A binder for this site on a bacterial DUF1905 domain-containing protein has to cope with mixed chemistry. Aromatic and aliphatic side chains on the target's loops lie among serines, lysines and backbone groups, so covering the greasy parts risks taking water away from polar atoms that then need new partners.

The target sequence is: MKKYKVTGKIKRFPGKGGWFYVELNKKMSEVLRPLVKNRWPALLAASFTLNQTSWKSSIMPIKEGPLFIALPAKIRKCEQLEEGQKVNIEFLLSDNRIF

The starting binder is a 124-residue nanobody (VHH): QVQLQESGGGLVQAGESLRLSCAASGGTFSNSLMGWFRQAPGKEREFVASILGISGYTYAMDFVKGRFTISRDNSKNTLYLQMNSLKPEDTAVYYCAALPLYPDLDDLNKNQYWGQGTQVTVSS

The predicted pose of the binder on its target:
Amino acid sequence: MKKYKVTGKIKRFPGKGGWFYVELNKKMSEVLRPLVKNRWPALLAASFTLNQTSWKSSIMPIKEGPLFIALPAKIRKCEQLEEGQKVNIEFLLSDNRIF
Amino acid sequence: QVQLQESGGGLVQAGESLRLSCAASGGTFSNSLMGWFRQAPGKEREFVASILGISGYTYAMDFVKGRFTISRDNSKNTLYLQMNSLKPEDTAVYYCAALPLYPDLDDLNKNQYWGQGTQVTVSS
């Protein structure tokens, strides 16, 4: 299994219920985008690890931007993460699909 | 429970436009992945376009790209499909689909919702 690594600042989508997230860099986004685009659902299932915590979710697209990884509240609380903080995330792509 | 109801279909001439609506109720909608599918007589249902509510990302399949635009109005919990330059090949029942999303949802194979469909007929 190929392990991927992302470093980025924690951002938050604007508006009610806006998620906290980290963007993939441009090169990695272009490598992975073919696995996300042109399909329903436009999601790429993965297992993520940040420090001592792990979770399952999906890599998702941004309007006119890179792919992103959402940071659940449980993970942010456990790792004391805040908007603007730099983090390192490792992930493994999953064979599981939505459908 | 999320419920989806399409409207706006009808009979039009080639080259004309229609706007389909999908009213959503009974759940959290704003962060959902939503999309349009269509099914022509004798064919399997095919994906047309999607919008990811949390990020605003939109995508449309090549066979409708430049002609169809997906959008949503969060204040009305309504998804739209603007269909321009319609062709006889676009004749189908159009379905709205929704997949509610959360940052920590680890089972994405469940809780997909579908509308009943609306007929679009394009005559030459």

All structures and binding effects here are computed, and none has been checked by experiment. Numbering is sequential along each chain, with no antibody scheme. Each variant is made from and compared with the best design so far, which I call the template.

In the starting model, target W40 is surrounded by binder L33, F37, F47, S50 and A97, with a hydrogen bond from binder Q112. Target W19 meets binder N31, I54, L101 and P103, while CDR2 lies along target M60 to K63.

The first variant, S55F with D104M, is predicted to be strongly unfavorable for binding. In CDR2, serine hydrogen-bonds to the backbone of target P61. Phenylalanine reaches target W19 but gives up that bond and the contact with I62. In CDR3, methionine meets target P72 just as aspartate does. The missing hydroxyl is the likelier culprit, though the edits are not separated.

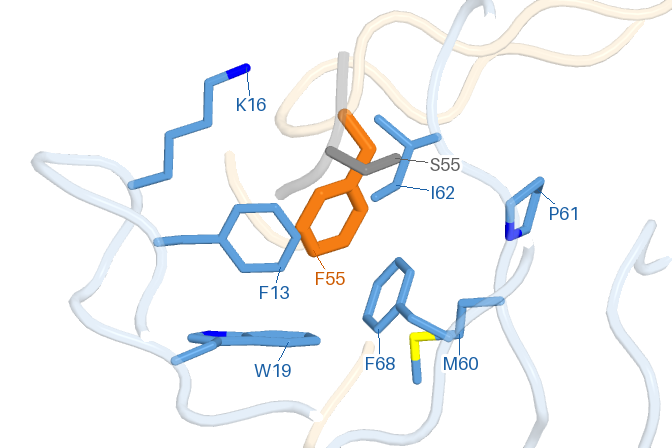
S55F near target F13, W19, P61 and I62, with the old side chain gray, the new one orange and target residues blue. These views use one predicted model apiece and draw its polar contacts as dashes; a bond that most other predictions lack is treated as absent in the text.

L101G, Y102T and L105Y in CDR3 — predicted call: no real difference. Glycine gives up leucine's contacts with target L43 and M60 and only grazes W19. Meanwhile, two marginal positions become engaged, threonine with target W19 and A70, and tyrosine with target A45, K56 and I98. Gains and losses may cancel, and the template stays.

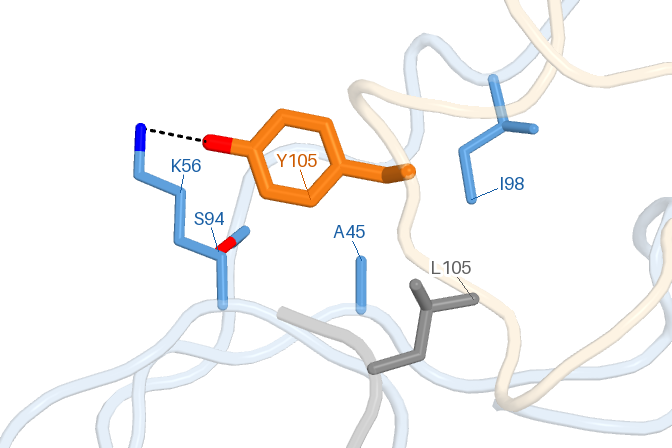
L105Y near target A45, K56 and I98, with the old binder laid onto the new pose.

A note on G56Y with Y57I in CDR2: the pair weakens predicted affinity. The new tyrosine finds no steady partner, and isoleucine keeps target P61 but trades I62 for K63. Next door, binder S55 loses its backbone hydrogen bond to target K63 and its contacts with F13 and F68, which suggests that the loop is seated less well.

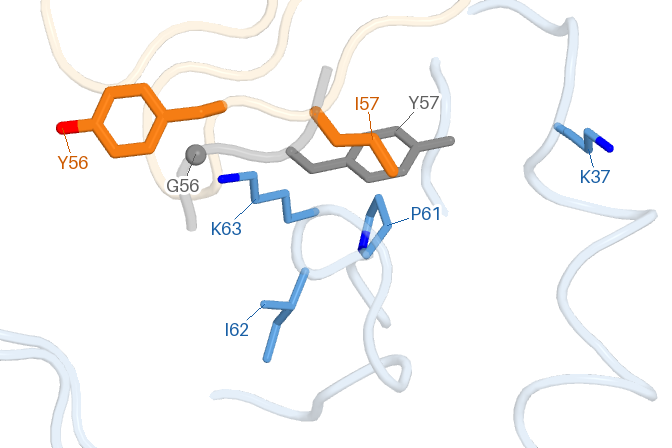
Y57I and G56Y beside target P61, I62 and K63.

Scoring Y57V, Y102L and D106E suggests poorer binding to the target. The two CDR3 edits change little, with leucine still skimming target W19 and glutamate still against K56. Valine retains target P61 and I62 and adds K63, yet binder S55 again loses its backbone bond to that lysine. I suspect CDR2 more than CDR3.

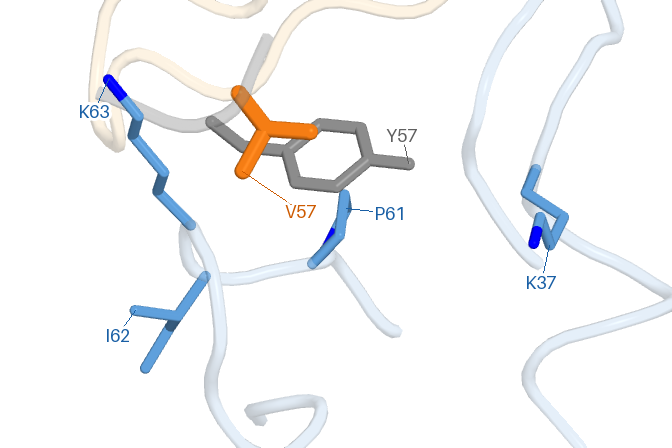
Y57V with target K37, P61, I62 and K63.

Think of L101Q on its own as a predicted downgrade. Leucine at this CDR3 position spans target W19, L43 and M60, whereas glutamine keeps only W19. A polar amide probably suits that hydrophobic patch poorly. The earlier glycine brings no such group, and may also be helped by its companion edits.

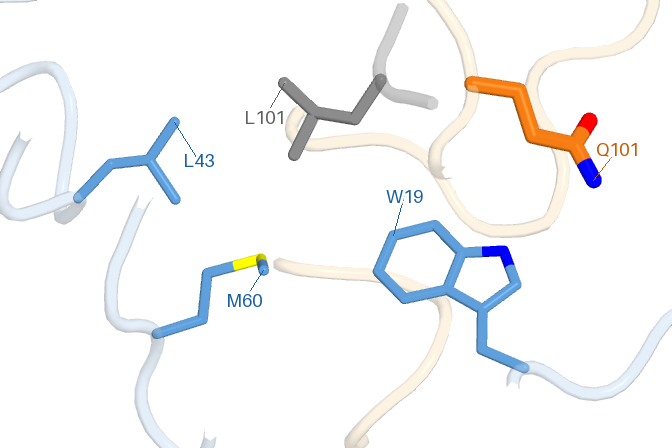
L101Q facing target W19, L43 and M60.

The combination of M34F, Y57D and L99S is modeled as unfavorable for binding. CDR1 position 34 stays at the fringe of target W40, but serine in CDR3 gives up target P41, and binder A97 leaves W40. Aspartate adds a contact with target K63 while binder S55 loses its backbone bond there. Any attraction between the charges appears insufficient to cover the losses.

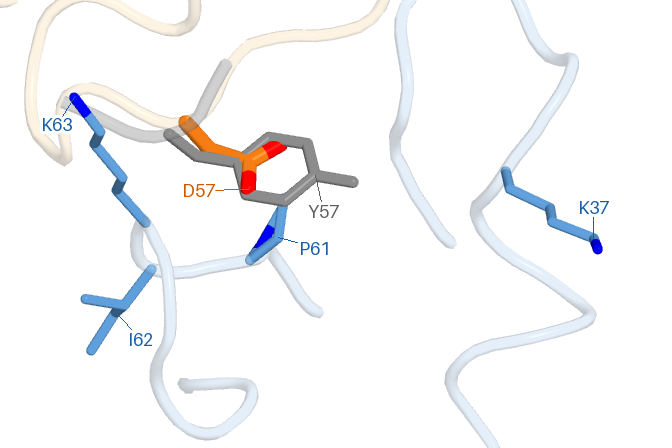
Y57D alongside target P61, I62 and K63.

S30R, L108F and K110Y — computed call: better. In CDR3, lysine has no steady partner, while tyrosine lies against target L43 and F99 and hydrogen-bonds to S58. Position 108 moves from target L43 to S57, and CDR1 position 30 stays out of contact. Binder N31 gains a hydrogen bond to target W19, though binder P103 loses one to target S57. A ring bearing a hydroxyl plausibly suits this mixed surface, but no edit is isolated. All three enter the template.

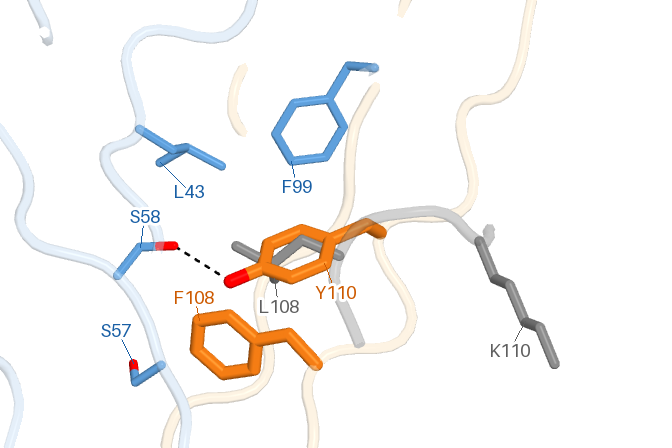
L108F and K110Y near target L43, S57, S58 and F99, with the old binder laid onto the new pose.

As for Y57L alone, it sharply weakens predicted affinity. Leucine holds target P61 but exchanges A42 and I62 for K63, and binder L99 and Y110 both lose target L43. Its branched shape may fit this part of CDR2 badly, although the contacts do not fully explain so large a drop.

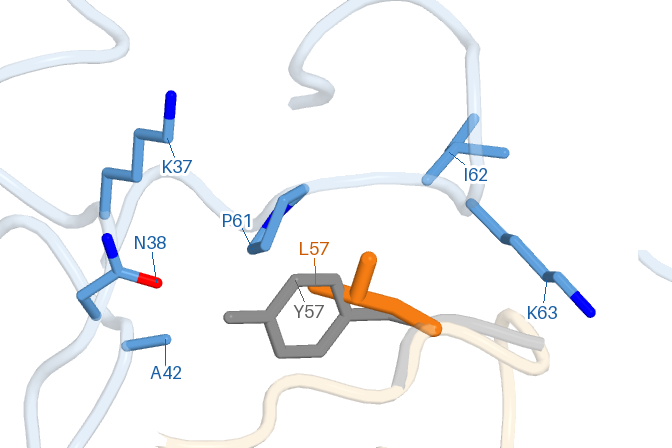
Y57L among target A42, P61, I62 and K63.

Scoring G56Y, D107I and Y110F points to poorer predicted binding. The CDR2 tyrosine now reaches target P14 and K63, while the CDR3 isoleucine finds no lasting contact. Phenylalanine cannot make the side-chain hydrogen bond to target S58, and it also loses target L43 and F99. The hydroxyl may help hold the ring in place in this template, though the other edits could share the blame.

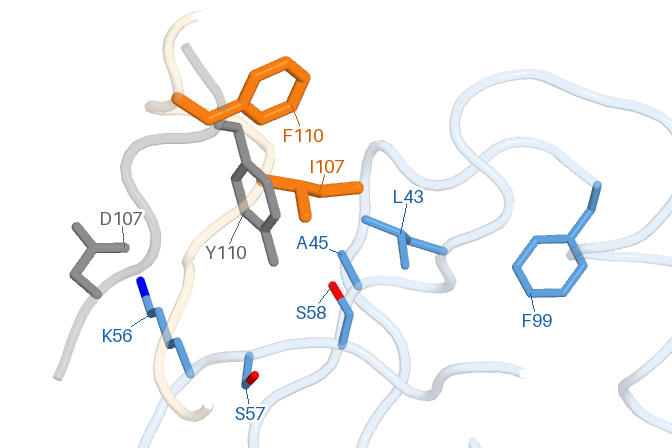
Y110F and D107I with target L43, K56, S58 and F99.

Think of S55F, L101Y and Q112S as a large downgrade in expected binding. The model cannot place this binder reliably, so there are no new contacts to interpret. The edits remove the side chains that hydrogen-bond to target P61 and W40, plus the leucine against target W19 and L43, so several anchors may suffer together.

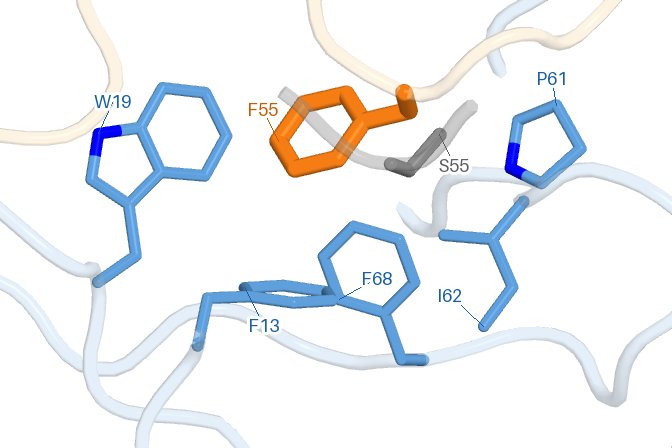
S55F with target F13, W19, P61, I62 and F68.

Y57A alone is predicted to be favorable for binding. Alanine still touches target P61 and I62, while binder Y59 gains target K37 and binder L99 gains W40. Like tyrosine, it stays off target K63, which isoleucine, valine, aspartate and leucine all contact. A methyl group may let CDR2 settle without crowding that lysine. The target L43 contacts lost with Y57L vanish here too, so they are a poor explanation for that result. Y57A is carried forward.

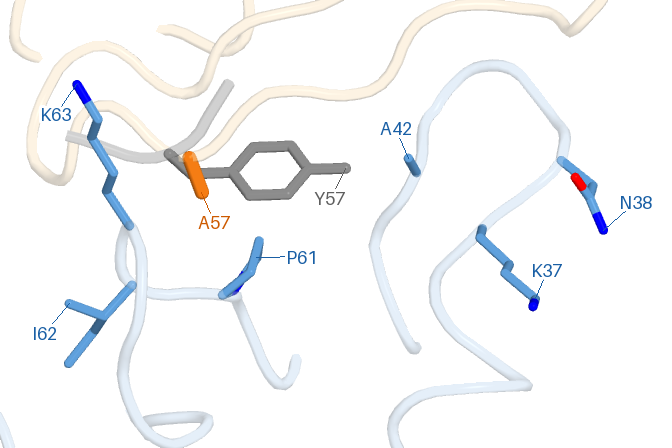
Y57A near target K37, P61, I62 and K63.

D106E with Y110D — modeled call: about the same. Position 106 shifts from target W55 to K56, where glutamate offers a complementary charge. Binder Y110, which in this template rests on target I98 and F99 and bonds to their backbone, becomes an aspartate with no steady partner. Either the effects offset or the tyrosine matters little here. Neither edit is kept.

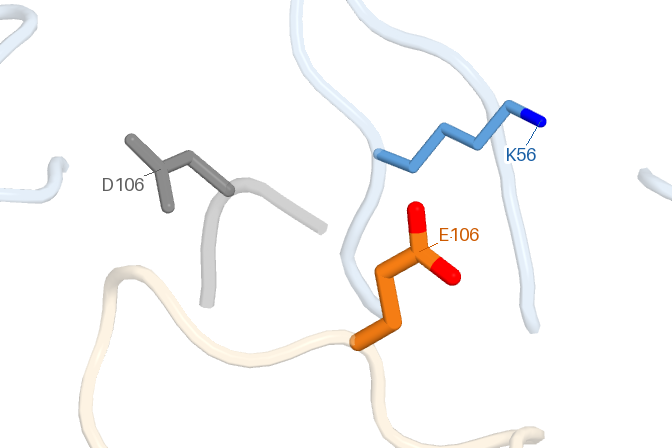
D106E beside target K56, with the old binder laid onto the new pose.

A note on L105W with D107P: this CDR3 pair improves predicted affinity. Leucine faces target A70 and P72, whereas tryptophan covers target L43, S57 and S58 and hydrogen-bonds to S58. Proline replaces a scarcely engaged aspartate and meets target A45 and S57. Binder P103 takes up target A70 and P72 and recovers its backbone bond to S57. The indole offers both a broad hydrophobic face and a donor, and proline may stiffen the loop. Both join the template.

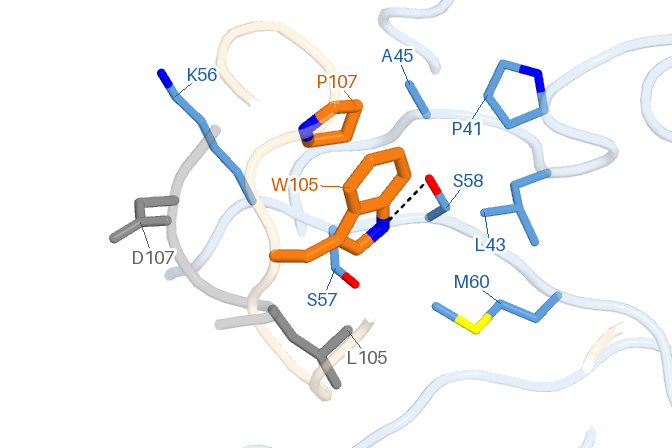
L105W and D107P against target L43, A45, S57 and S58.

Scoring L33F with L99F suggests much poorer binding in the model. These CDR1 and CDR3 positions both keep target W40 and P41, and position 33 even adds A42. However, binder P107 loses target S57, and binder F108 loses target A45 and S94. Extra bulk around the target tryptophan may be levering CDR3 away.

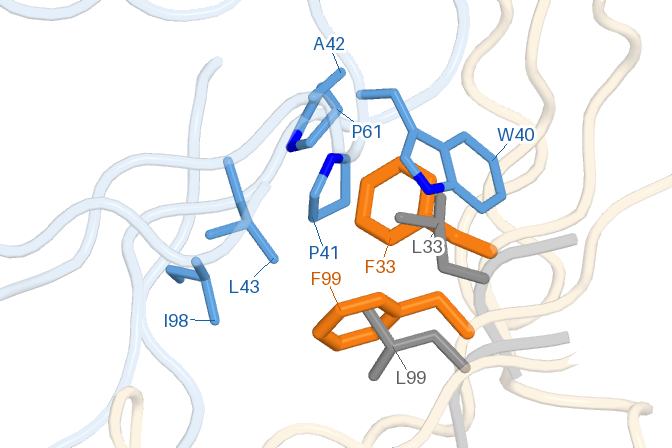
L33F and L99F around target W40, P41, A42 and L43.

Think of G35A, Y59H and L101Q as a computed downgrade. In CDR2, histidine adds hydrogen bonds to the backbone of target V36 and N38, and the CDR1 alanine reaches target W40. Against that, binder A97 loses W40, binder L33 and L99 lose target P41, and glutamine again drops target L43. The added polar bonds apparently cannot repay the disturbed hydrophobic packing.

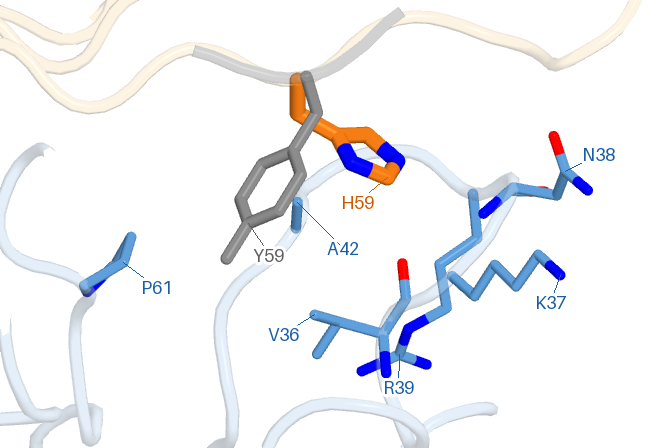
Y59H with target V36, K37, N38 and A42.

S55R, Y102D and P107S — predicted call: much worse. Arginine keeps the backbone bond to target K63 but lacks serine's bond to P61. Aspartate stays peripheral to target W19, and replacing proline forfeits target A45 and S57. Binder P103 also loses its bond to target S57, and binder W105 leaves target L43, so both CDR2 and CDR3 may contribute.

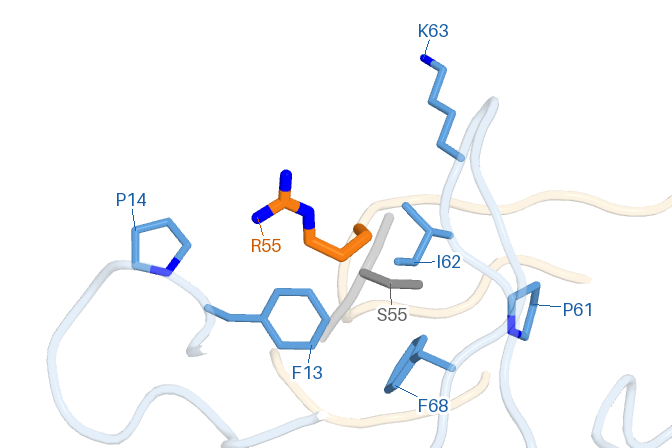
S55R near target F13, P61, I62 and K63.

As for I54W with W105L, the pair greatly weakens modeled affinity. Isoleucine in CDR2 sits against target F13 and W19, but tryptophan holds neither, perhaps because it is too large. Leucine only brushes target L43, K56 and S57 and makes no bond to S58. Two separate patches deteriorate, and their shares cannot be told apart.

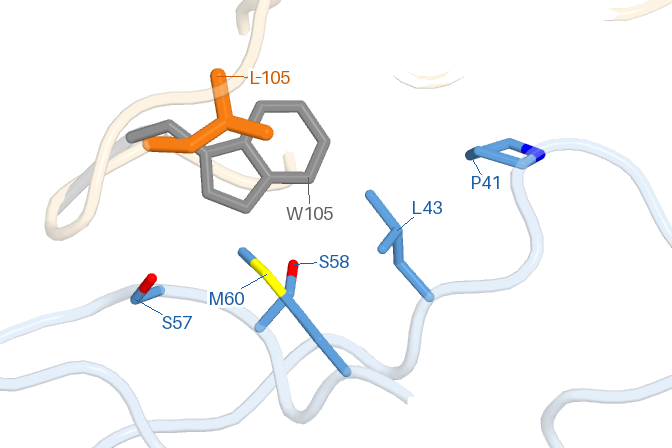
W105L beside target L43, S57 and S58.

The set I54L, L99M and D104N is computed to be strongly unfavorable for binding. Each residue keeps its target partners: F13 and W19 for leucine, W40 and P41 for methionine, and P72 for asparagine. Those contacts do not explain the result. The cost may be indirect, since binder W105 loses target S57 and its bond to S58, and binder P103 loses target A70.

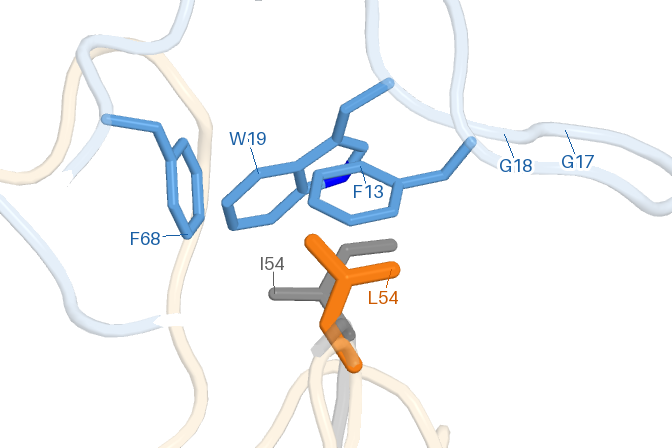
I54L among target F13, W19 and F68.

Scoring R30L, N31S and L99F suggests poorer predicted binding. In CDR1, position 30 remains marginal to target K16 and serine retains W19. Phenylalanine keeps target W40 and P41, so no lost contact accounts for the drop. Both variants containing L99F fall behind, which hints at a shape mismatch without isolating it.

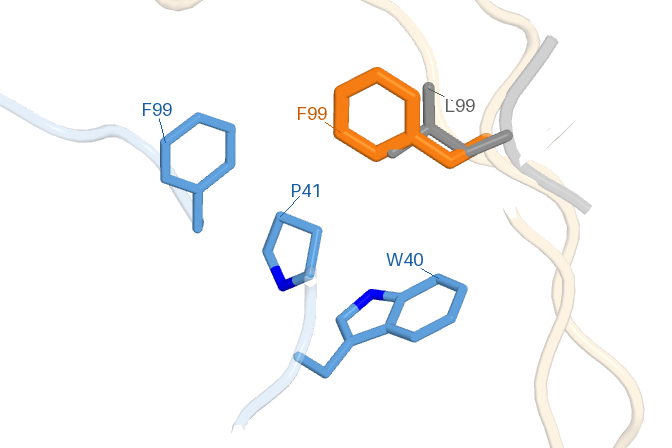
Binder edit L99F near target W40, P41 and F99.

The best design overall carries S30R, Y57A, L105W, D107P, L108F and K110Y. It is predicted to bind far better than the starting nanobody, and its interface is modeled with confidence.

Its sequence is: QVQLQESGGGLVQAGESLRLSCAASGGTFRNSLMGWFRQAPGKEREFVASILGISGATYAMDFVKGRFTISRDNSKNTLYLQMNSLKPEDTAVYYCAALPLYPDWDPFNYNQYWGQGTQVTVSS

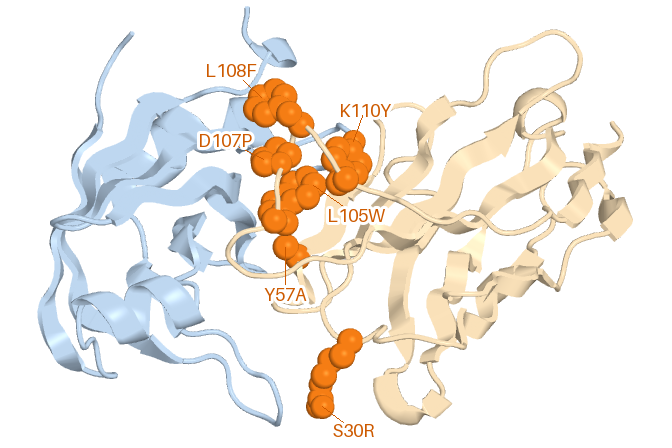
The final complex, with the target pale blue, the binder pale orange and side chains that differ from the start as orange spheres.

The predictions favor a binder that fits closely around the target's W19 and W40. Binder L33, F37, F47, S50, A97, L99 and Q112 enclose W40, while binder N31, I54, L101 and P103 cover W19. Keep leucine at binder positions 33, 99 and 101 and isoleucine at 54. Variants with aromatics at these positions all fare worse, although always with other edits present, and glutamine at 101 is unfavorable by itself.

In CDR2, the models prefer small residues: serine at 55, bonding to the backbone of target P61 and K63, and alanine at 57. Avoid bulk at 55 and branched or acidic side chains at 57. In CDR3, they favor tryptophan at 105 together with proline at 107, covering target L43, A45, S57 and S58 while giving S58 a hydrogen-bond partner. The case for binder R30, F108 and Y110 individually is weaker. Above all, the predictions argue against gaining a local contact at the cost of the hydrogen bonds and hydrophobic packing that seat these two loops.